Designing an antibody Fv against a DUF7674 family protein

The target, a DUF7674 family protein from the Chryseobacterium group: MNKLNEEKAVEYIKQSFPKMESEIFSISGEHNFGCVLQLMVDRTKMLLDESNLFEIIEVIKKTEWIYKNGNSYVRYMIENIFVLCFNSLKKRAQTQQWKIIEQEICSDFLTIYNHQTQNNKMINSNY

The starting Fv, with heavy and light variable domains: VH: QVQLVQSGAEVKKPGASVKLSCKASGFTFTDAYISWVRQAPGQGLEWMGEIRPKNGKTNYAQKFQGRVTITADTSTSTAYMELSSLRSEDTAVYYCARPGETTSRSSGGTILIGFDSWGQGTLVTVSS VL: DIQMTQSPSSLSASVGDKVTITCHASQGLYRYLAWYQQKPGKAPKPLIYAASNLYSGVPSRFSGGGSGADYTLTISSLQPEDFATYYCQQYFQTPYTFGQGTKVEIK

The predicted pose of the binder on its target:
């Protein structure tokens, strides 16, 4: 079974989140996976402002599925756009909201997130 | 040992306010949340709101928004709940409660465990 | 707000009976559900957290289960001290909400 490329990943996102379909269509040019991931980040922040933790966790779990089944480019883009935003989500969330969200993040994403956080601490402490 | 000890029973007239206290011991007060939950006679449990003593941030159930004020005094490890414009349907036992946490033995992460500690309750009677 | 509906509202049972109480939430909870036991004049006593984990000191005849929006509390062999009112509660998001309670009475 071939790994998901970015076009198949975008189709999976459309099927998983019908409310995003019109926004994805409005992206200029070809289906741009980076822009679609940024739309997912922006929507996750809106869902957090609405206290809709159920849909936030659904977004995370569907993105984890794409990550596990994606090719190297898809995995790279998810790490550097979607997972990278977890720190900004944490700062935006109330403490108990983040504790709920964090408990539902899979080990792969937690490992990436923790590594990114540790790298930021190393860079900041060297200056 | 975790303890939540509440102030004594109150009798109030309609239109008055009541302020209840909940003194905490056996845990780091500033690291927790404190909730207030009430129970009218013969009725179920109703969450009113919470406070995080570390920063004073509160969340209230919409039903009580505008009438309830929850505060905390970190120097005495005491939470307070004030309910204004009392009505007869505010007659209830009022509980403070602490949501608990434990640590996963397998992952080392935090596990949320619901209200693991409850105060003894304070009866507030509102009658003319 | 997440609405919690317990069933039944009350039941009569004999010592030794198996008792099952159900709790339906208006949305999925990802198992952030607790059960409490309350006797008259007393504060609620925690029984179960995370849908299925027993609090310390709770007898093994109590068990919990379920996922999504539907959860259960089971007492495998009812004892005289188990006659009480039982509440489910979601702690997934504020406002936290309780079921209306299930009163378990001696037959």
């Amino acid at each position: 079974m071939n790994k998901l490329n970015e076009e198949k990943a975008v189709e999976y996102i459309k099927q998983s989140f019908p409310k995003m379909e019109s926004e994805i269509f409005s992206i200029s040019g070809e289906h741009n996976f980076g822009c679609v991931l940024q739309l997912m980040v922006d929507r996750t922040k809106m869902l957090l402002d609405e206290s809709n933790l159920f849909e936030i966790i659904e977004v995370i779990k569907k993105t984890e599925w794409i990550y596990k089944n994606g090719n190297s480019y898809v995995r790279y883009m998810i790490e550097n756009i979607f997972v990278l935003c977890f720190n900004s989500l944490k700062k935006r969330a109330q403490t108990q909201q983040w504790k709920i969200i964090e408990q539902e993040i899979c080990s792969d994403f937690l490992t990436i997130y923790n590594h990114q956080t540790q790298n930021n601490k190393m860079i900041n402490s060297n200056y | 040992q975790v303890q939540l000890v509440q102030s004594g029973a109150e009798v109030k007239k309609p239109g008055a306010s009541v302020k209840l206290s909940c003194k905490a011991s056996g845990f780091t007060f500033t690291d927790a949340y404190i909730s207030w939950v009430r129970q009218a006679p013969g009725q179920g449990l109703e969450w009113m709101g919470e406070i995080r003593p570390k920063n004073g941030k509160t969340n209230y159930a919409q039903k009580f928004q505008g009438r309830v004020t929850i505060t905390a005094d970190t120097s005495t490890s005491t939470a307070y709940m004030e309910l204004s414009s009392l009505r007869s349907e505010d007659t209830a036992v009022y509980y403070c409660a602490r949501p608990g946490e434990t640590t996963s033995r397998s992952s080392g992460g935090t596990i949320l465990i619901g209200f693991d500690s409850w105060g003894q309750g304070t009866l507030v009677t509102v009658s003319s | 707000d997440i609405q919690m509906t317990q069933s039944p509202s009350s039941l009569s049972a004999s010592v030794g009976d198996k008792v099952t109480i159900t709790c339906h939430a208006s949305q999925g909870l990802y198992r952030y559900l607790a059960w409490y036991q309350q006797k008259p004049g007393k504060a609620p006593k925690p029984l179960i957290y995370a849908a299925s984990n027993l609090y310390s000191g709770v007898p093994s005849r109590f068990s919990g289960g379920g996922s999504g929006a539907d959860y259960t509390l089971t007492i495998s062999s009812l004892q005289p001290e188990d006659f009480a009112t039982y509440y489910c509660q979601q702690y997934f998001q504020t406002p936290y909400t309780f079921g209306q309670g299930t009163k378990v009475e001696i037959k």

The site is mostly helical. It includes the target's nonpolar L53, F54, I57 and I100, the polar T95, Q96 and Q103, the charged E58, K61, K99, E102 and E104, and loop residues such as S51 and Q94. Residues are numbered sequentially along each chain, with no antibody numbering scheme. All structures, and all verdicts on whether binding rises, falls or holds, are computed rather than measured. Each mutant is made from and compared with the parent, the best design so far.

Mutant 1. What does heavy N59Y + light Y96R do to the starting design? Result: It ranks lower, and the parent stays. Heavy N59 in CDR-H2 hydrogen-bonds to target Q94, while light Y96 in CDR-L3 only grazes target Q96. The mutant cannot be placed reliably on the target. Exchanging a small amide for a bulky ring may break the Q94 bond, but the new arginine could also be responsible.

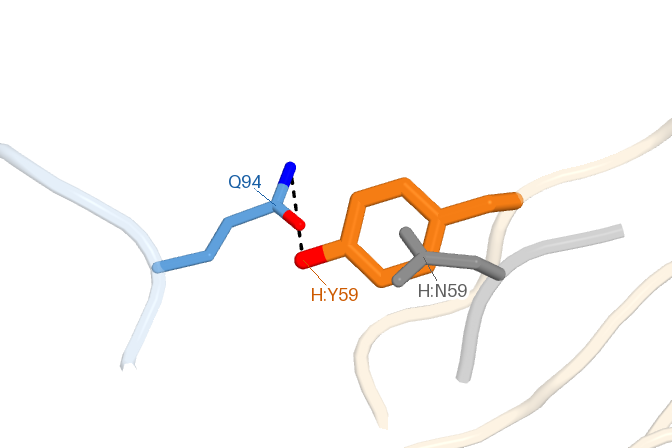
Heavy N59Y near target Q94, with the old side chain gray, the new one orange and target residues blue. Only one of the repeated predictions is pictured each time, with dashes for its possible hydrogen bonds; only those that persist from model to model count as bonds in the text.

Mutant 2. How does heavy S106K, in CDR-H3, fare? Result: It comes out behind in the prediction and is dropped. The serine has no consistent contact with the target, and the lysine version yields no dependable pose, so contacts cannot explain the decline.

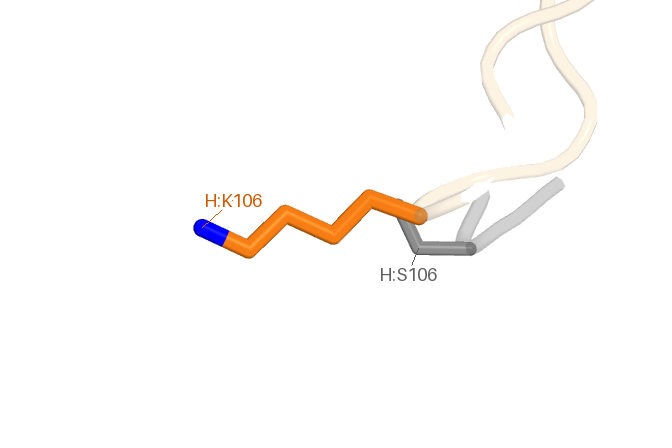
Heavy S106K, with no target residue near enough to be drawn.

Mutant 3. What follows from heavy I111S + light Q93N? Result: The pair outperforms the parent in silico and is carried forward. Light Q93 in CDR-L3 only brushes target S51 and L53, whereas the shorter asparagine hydrogen-bonds to the S51 backbone and rests against L53. Heavy 111 in CDR-H3 skims target Q103 both before and after, and heavy T110 loses its backbone hydrogen bond to Q103. The better-placed amide is a plausible source of the gain, though neither replacement is tested alone.

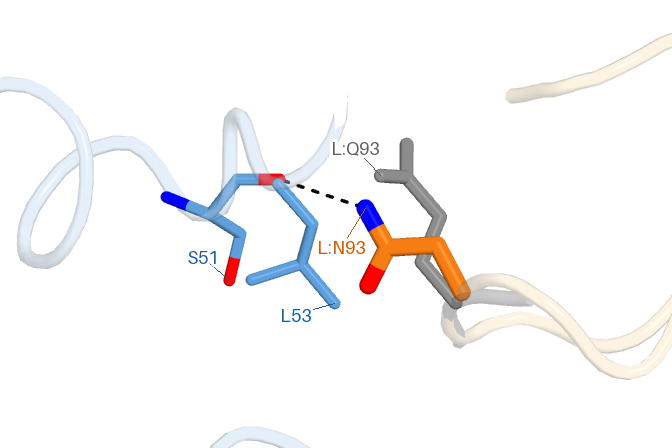
Light Q93N beside target S51 and L53.

Mutant 4. What is the effect of heavy R105L in CDR-H3? Result: The mutant ranks far lower and is discarded. The arginine makes no lasting target contact, yet with leucine the model finds no convincing binding pose. The arginine may support the loop's shape or complement nearby acidic target residues, but the contacts do not show this.

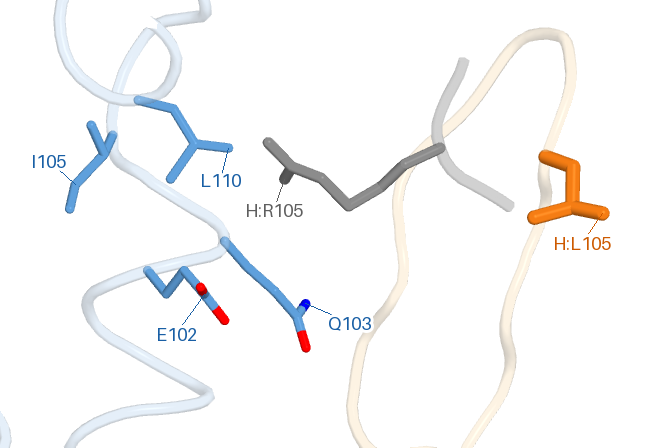
Heavy R105L laid onto the parent's pose, near target E102, Q103, I105 and L110.

Mutant 5. What does heavy S106K do in the present parent? Result: This time it ranks higher and is kept. Where the serine has no stable partner, the long lysine reaches the backbone of target Q103 and donates a hydrogen bond. Heavy S104 also gains a hydrogen bond to Q103, and light Y96 gains one to target Q96. The only differences from mutant 2 are heavy I111S + light Q93N, so the lysine's value evidently depends on its background.

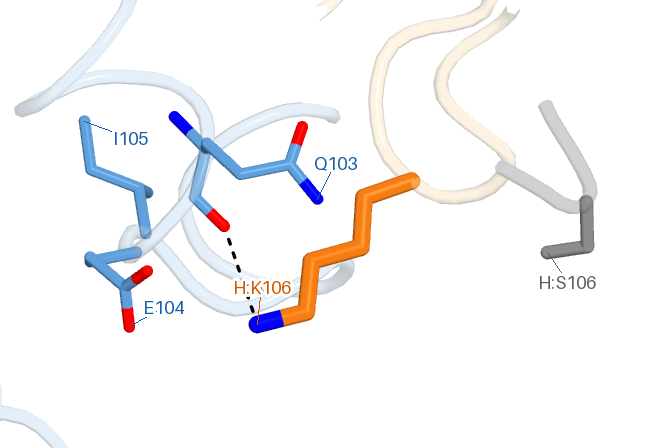
Heavy S106K near target Q103, E104 and I105, with the old binder laid onto the new pose.

Mutant 6. How does the next position along respond to heavy S107V? Result: The mutant comes out far behind in the prediction, leaving the parent in place. The serine lies against target E102, while the valine version has no trustworthy pose. Putting a purely nonpolar group in place of a hydroxyl beside a carboxylate may be costly.

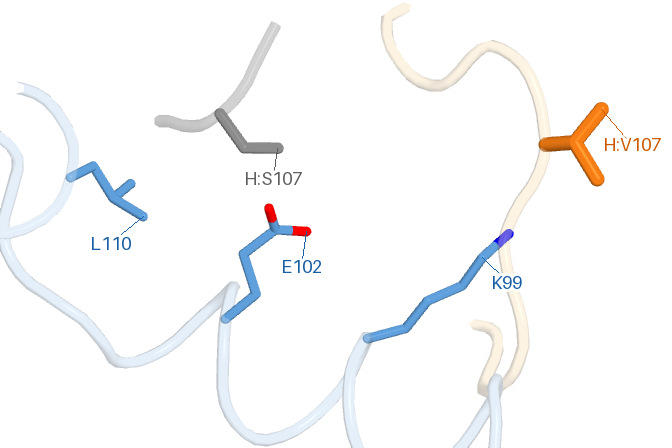
Heavy S107V laid onto the parent's pose, near target K99, E102 and L110.

Mutant 7. What happens with heavy K106Y + light Y30L? Result: It underperforms badly in silico and is rejected. The pair removes the lysine that bonds to the target Q103 backbone. It also removes a CDR-L1 tyrosine that lies across target F54, I57, K61 and E104 and hydrogen-bonds to E58. Leucine offers neither that broad ring nor its hydroxyl. No reliable complex emerges, and either loss could be the cause.

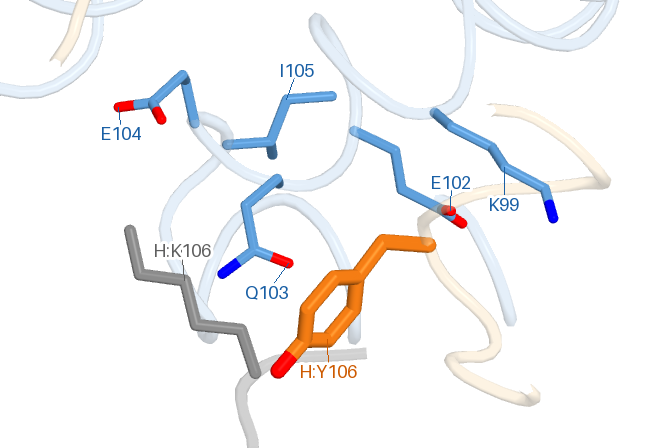
Heavy K106Y laid onto the parent's pose, near target K99, E102, Q103, E104 and I105.

Mutant 8. What does a charge reversal in CDR-H2, heavy R52D, bring? Result: It comes out ahead in the prediction and becomes the parent. The arginine presses against target T95 and hydrogen-bonds to it, whereas the aspartate hardly reaches it. Light Y96 also loses its bond to target Q96. These contacts do not explain the gain, although a short acid might suit a target surface carrying lysines such as K99.

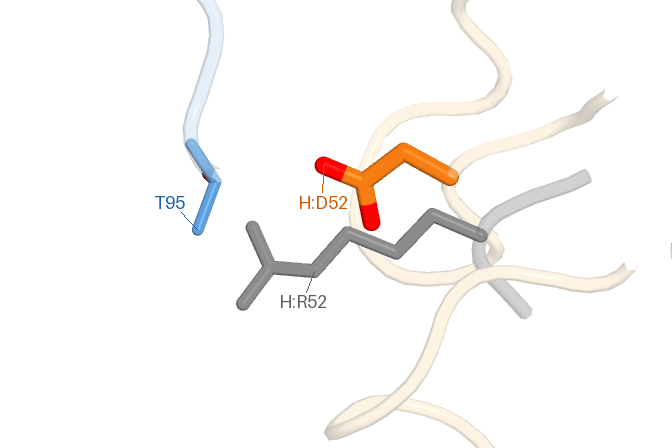
Heavy R52D beside target T95.

Mutant 9. How does heavy Y33E + heavy S111L compare? Result: It ranks lower and is set aside. The CDR-H1 tyrosine sits against target Q96, and heavy S111 has by now settled against target Q103. Both new side chains make only glancing contact with those partners. Heavy S104 loses its hydrogen bond to Q103, though light Y32 gains contact and a hydrogen bond there. A looser fit at either replaced position could account for the decline.

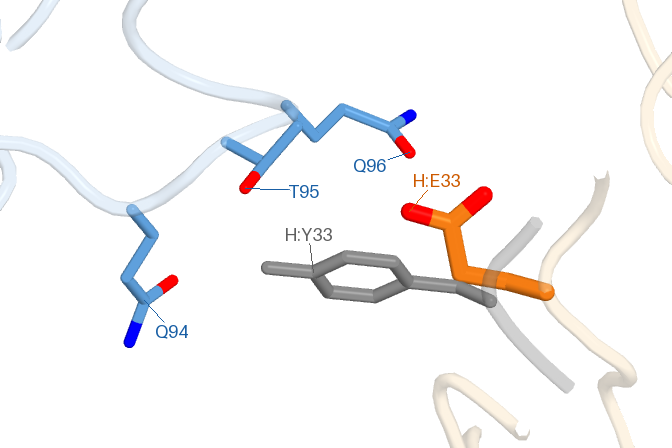
Heavy Y33E near target Q94, T95 and Q96.

Mutant 10. What comes of heavy S107T? Result: Threonine outperforms serine in silico and is retained. It stays against target E102, and neighboring heavy K106 gains contact with target C106. Threonine has nearly the shape of the valine in mutant 6 but keeps a hydroxyl. Although the parents differ, this suggests that branching is acceptable here as long as the side chain remains polar.

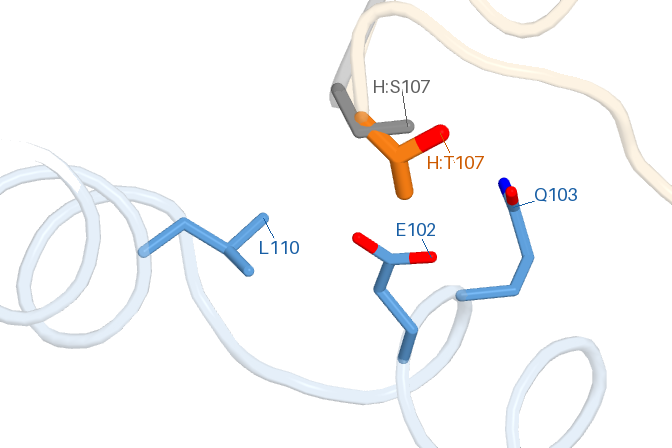
Heavy S107T near target E102, Q103 and L110.

Mutant 11. What about heavy Y33L + heavy K57V? Result: The prediction is about level, so the parent stays. Leucine preserves the tyrosine's contact with target Q96. Heavy K57 in CDR-H2 has no persistent contact in this parent, and valine only grazes target Q94. Heavy E50 gains a hydrogen bond to Q96, while heavy L112 slips off target I100. Together with mutant 9, this hints that position 33 prefers nonpolar bulk to an acid, though both tests include another replacement.

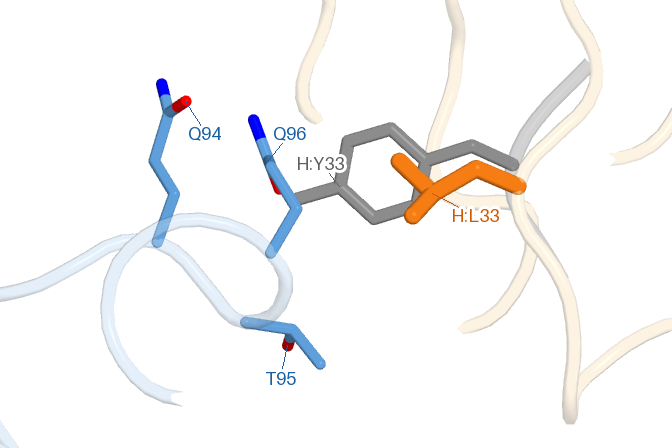
Heavy Y33L near target Q94, T95 and Q96.

Mutant 12. What happens when heavy P53V + heavy P99L replaces prolines in CDR-H2 and CDR-H3? Result: The mutant ranks higher and is the new parent. Neither new side chain holds a target contact, and of the prolines only heavy P99 even brushes the target, at Q96. Elsewhere, heavy Y33 gains hydrogen bonds to target T95 and the Q96 backbone, and heavy E50 bonds to Q96. Close contact fades between heavy E101 and target K99, heavy K106 and target C106, and light Y32 and target E104. Removing one or both rigid prolines may let the loops align their polar groups better.

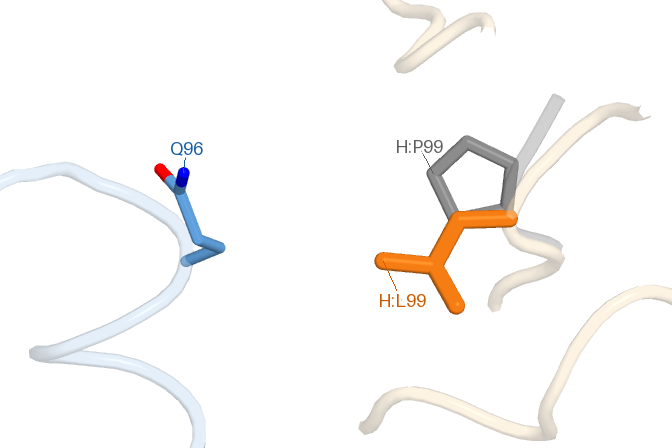
Heavy P99L near target Q96.

Mutant 13. How does heavy L112Y, in CDR-H3, perform? Result: It falls far behind in the prediction and is not kept. Leucine nestles against target K99 and I100. Tyrosine touches both and extends to target Q96, and light Y96 regains its bond to Q96. However, heavy Y33 and heavy D52, which by now both hydrogen-bond to target T95, lose those bonds. The larger ring probably disturbs the neighboring fit.

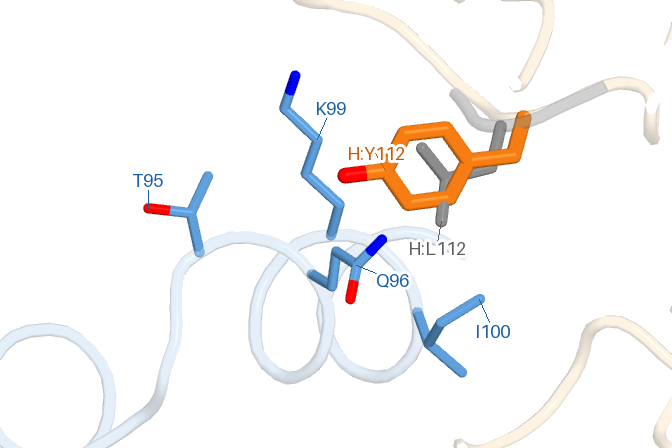
Heavy L112Y among target T95, Q96, K99 and I100.

Mutant 14. What does light G28Q + light Y91R do? Result: It ranks much lower, and the parent stands. Light G28 in CDR-L1 just skims target F54, as light Y91 in CDR-L3 does target I100. The mutant has no credible pose. Losing glycine's backbone freedom or bringing a charge near the nonpolar patch could each be harmful, but these faint contacts cannot settle the matter.

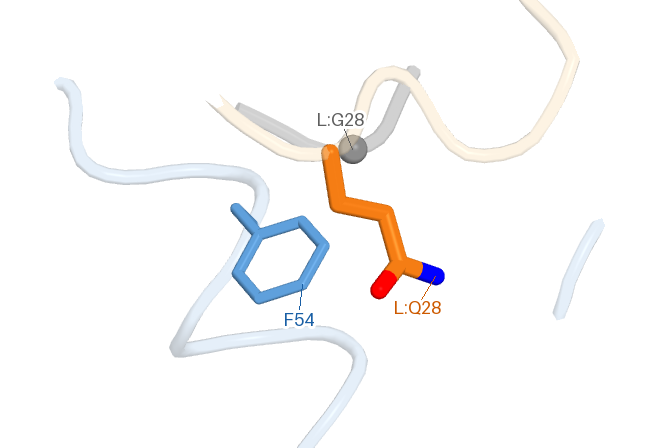
Light G28Q laid onto the parent's pose, near target F54.

Mutant 15. What is the effect of removing a CDR-L1 hydroxyl with light Y32F? Result: The two rank about equally, and tyrosine stays. It lies against target I100 and hydrogen-bonds to E104. Phenylalanine gives up that bond but contacts I100, Q103 and E104. The ring appears to matter more than the hydroxyl.

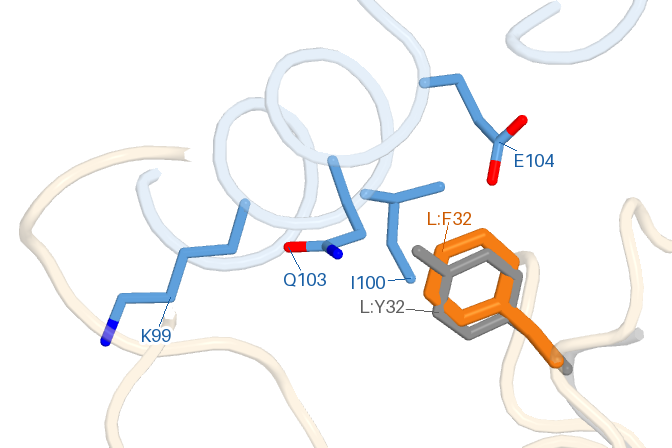
Light Y32F near target K99, I100, Q103 and E104.

Mutant 16. How does heavy D52N + light Q27E fare? Result: It underperforms by a wide margin in silico and is dropped. The aspartate hydrogen-bonds to target T95, while the neutral asparagine scarcely meets it. Heavy Y33 loses its own T95 bond, instead leaning on T95 and bonding to target Q96, and heavy E101 regains close contact with target K99. Light 27 in CDR-L1 is at the fringe of target F54 either way. Disrupted bonding at T95 is a likely cause, though the added light-chain charge may contribute.

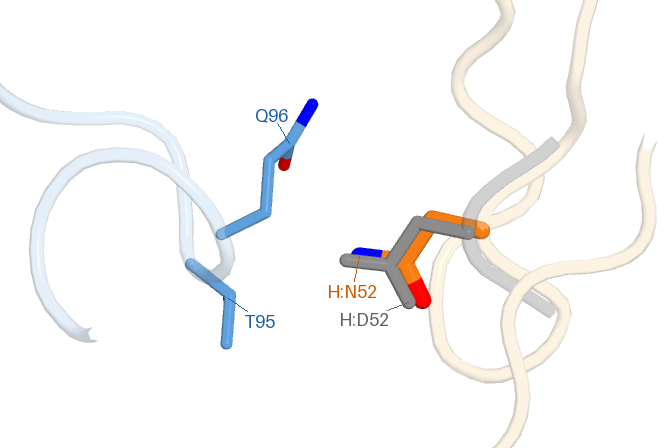
Heavy D52N near target T95 and Q96.

Mutant 17. What follows from heavy E101L in CDR-H3? Result: The mutant comes out behind in the prediction, so glutamate remains. It forms a salt bridge with target K99. Leucine still lies against that lysine but cannot pair with its charge, which probably explains the loss.

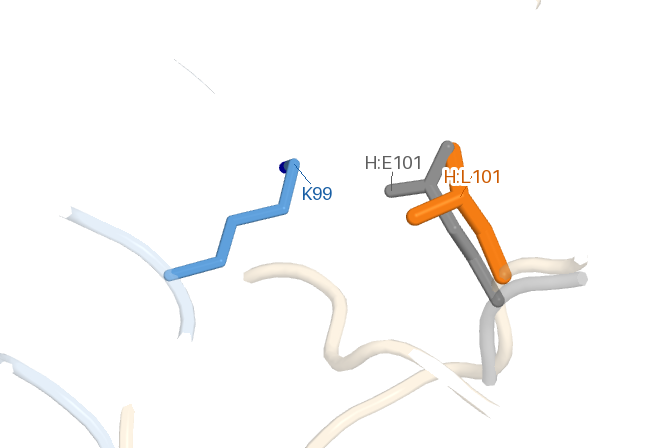
Heavy E101L beside target K99.

The best design is mutant 12, which carries heavy R52D + P53V + P99L + S106K + S107T + I111S and light Q93N. It ranks far higher than the start, and its interface is predicted with confidence.

Its sequence: VH: QVQLVQSGAEVKKPGASVKLSCKASGFTFTDAYISWVRQAPGQGLEWMGEIDVKNGKTNYAQKFQGRVTITADTSTSTAYMELSSLRSEDTAVYYCARLGETTSRKTGGTSLIGFDSWGQGTLVTVSS VL: DIQMTQSPSSLSASVGDKVTITCHASQGLYRYLAWYQQKPGKAPKPLIYAASNLYSGVPSRFSGGGSGADYTLTISSLQPEDFATYYCQQYFNTPYTFGQGTKVEIK

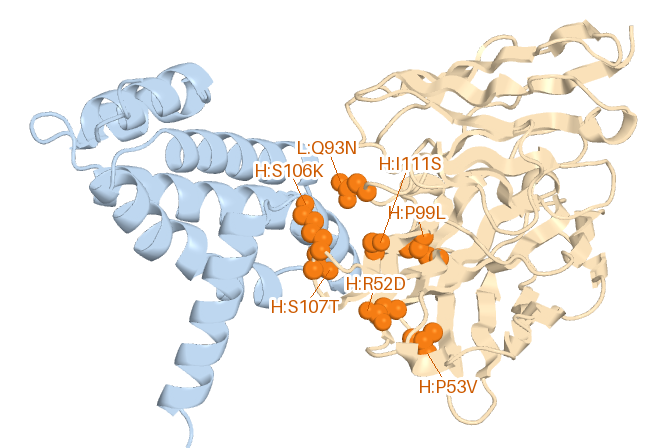
The whole final complex, with the target pale blue, the binder pale orange and side chains that differ from the start as orange spheres.

The predictions favor a binder that covers the target's nonpolar patch with aromatic rings and meets the adjoining polar surface with well-placed hydrogen bonds. Light Y30 and F92 cover target F54 and I57, with F92 also reaching L53 and I100. Light 32 can be tyrosine or phenylalanine against I100, and light N93 adds a short amide at the target S51 backbone.

Around target Q94, T95 and Q96, the favored arrangement has hydrogen bonds from heavy Y33, E50, D52 and N59, with heavy K57 resting against Q94 and with the prolines at heavy 53 and 99 replaced together. Target K99 is best met by an acid at heavy 101 and a leucine at heavy 112, supported by a hydrogen bond from heavy T110. Farther along CDR-H3, heavy S104 bonds to target Q103, and threonine at heavy 107 suits target E102. In this background, lysine at heavy 106 reaches the target backbone at Q103 and I105 and lies against L110.

The predictions disfavor nonpolar replacements for heavy E101, R105 or the hydroxyl-bearing residue at 107, and a larger ring at heavy 112. Replacing heavy D52 or N59, or light G28, Y30 or Y91, also looks risky, though that evidence comes only from paired replacements.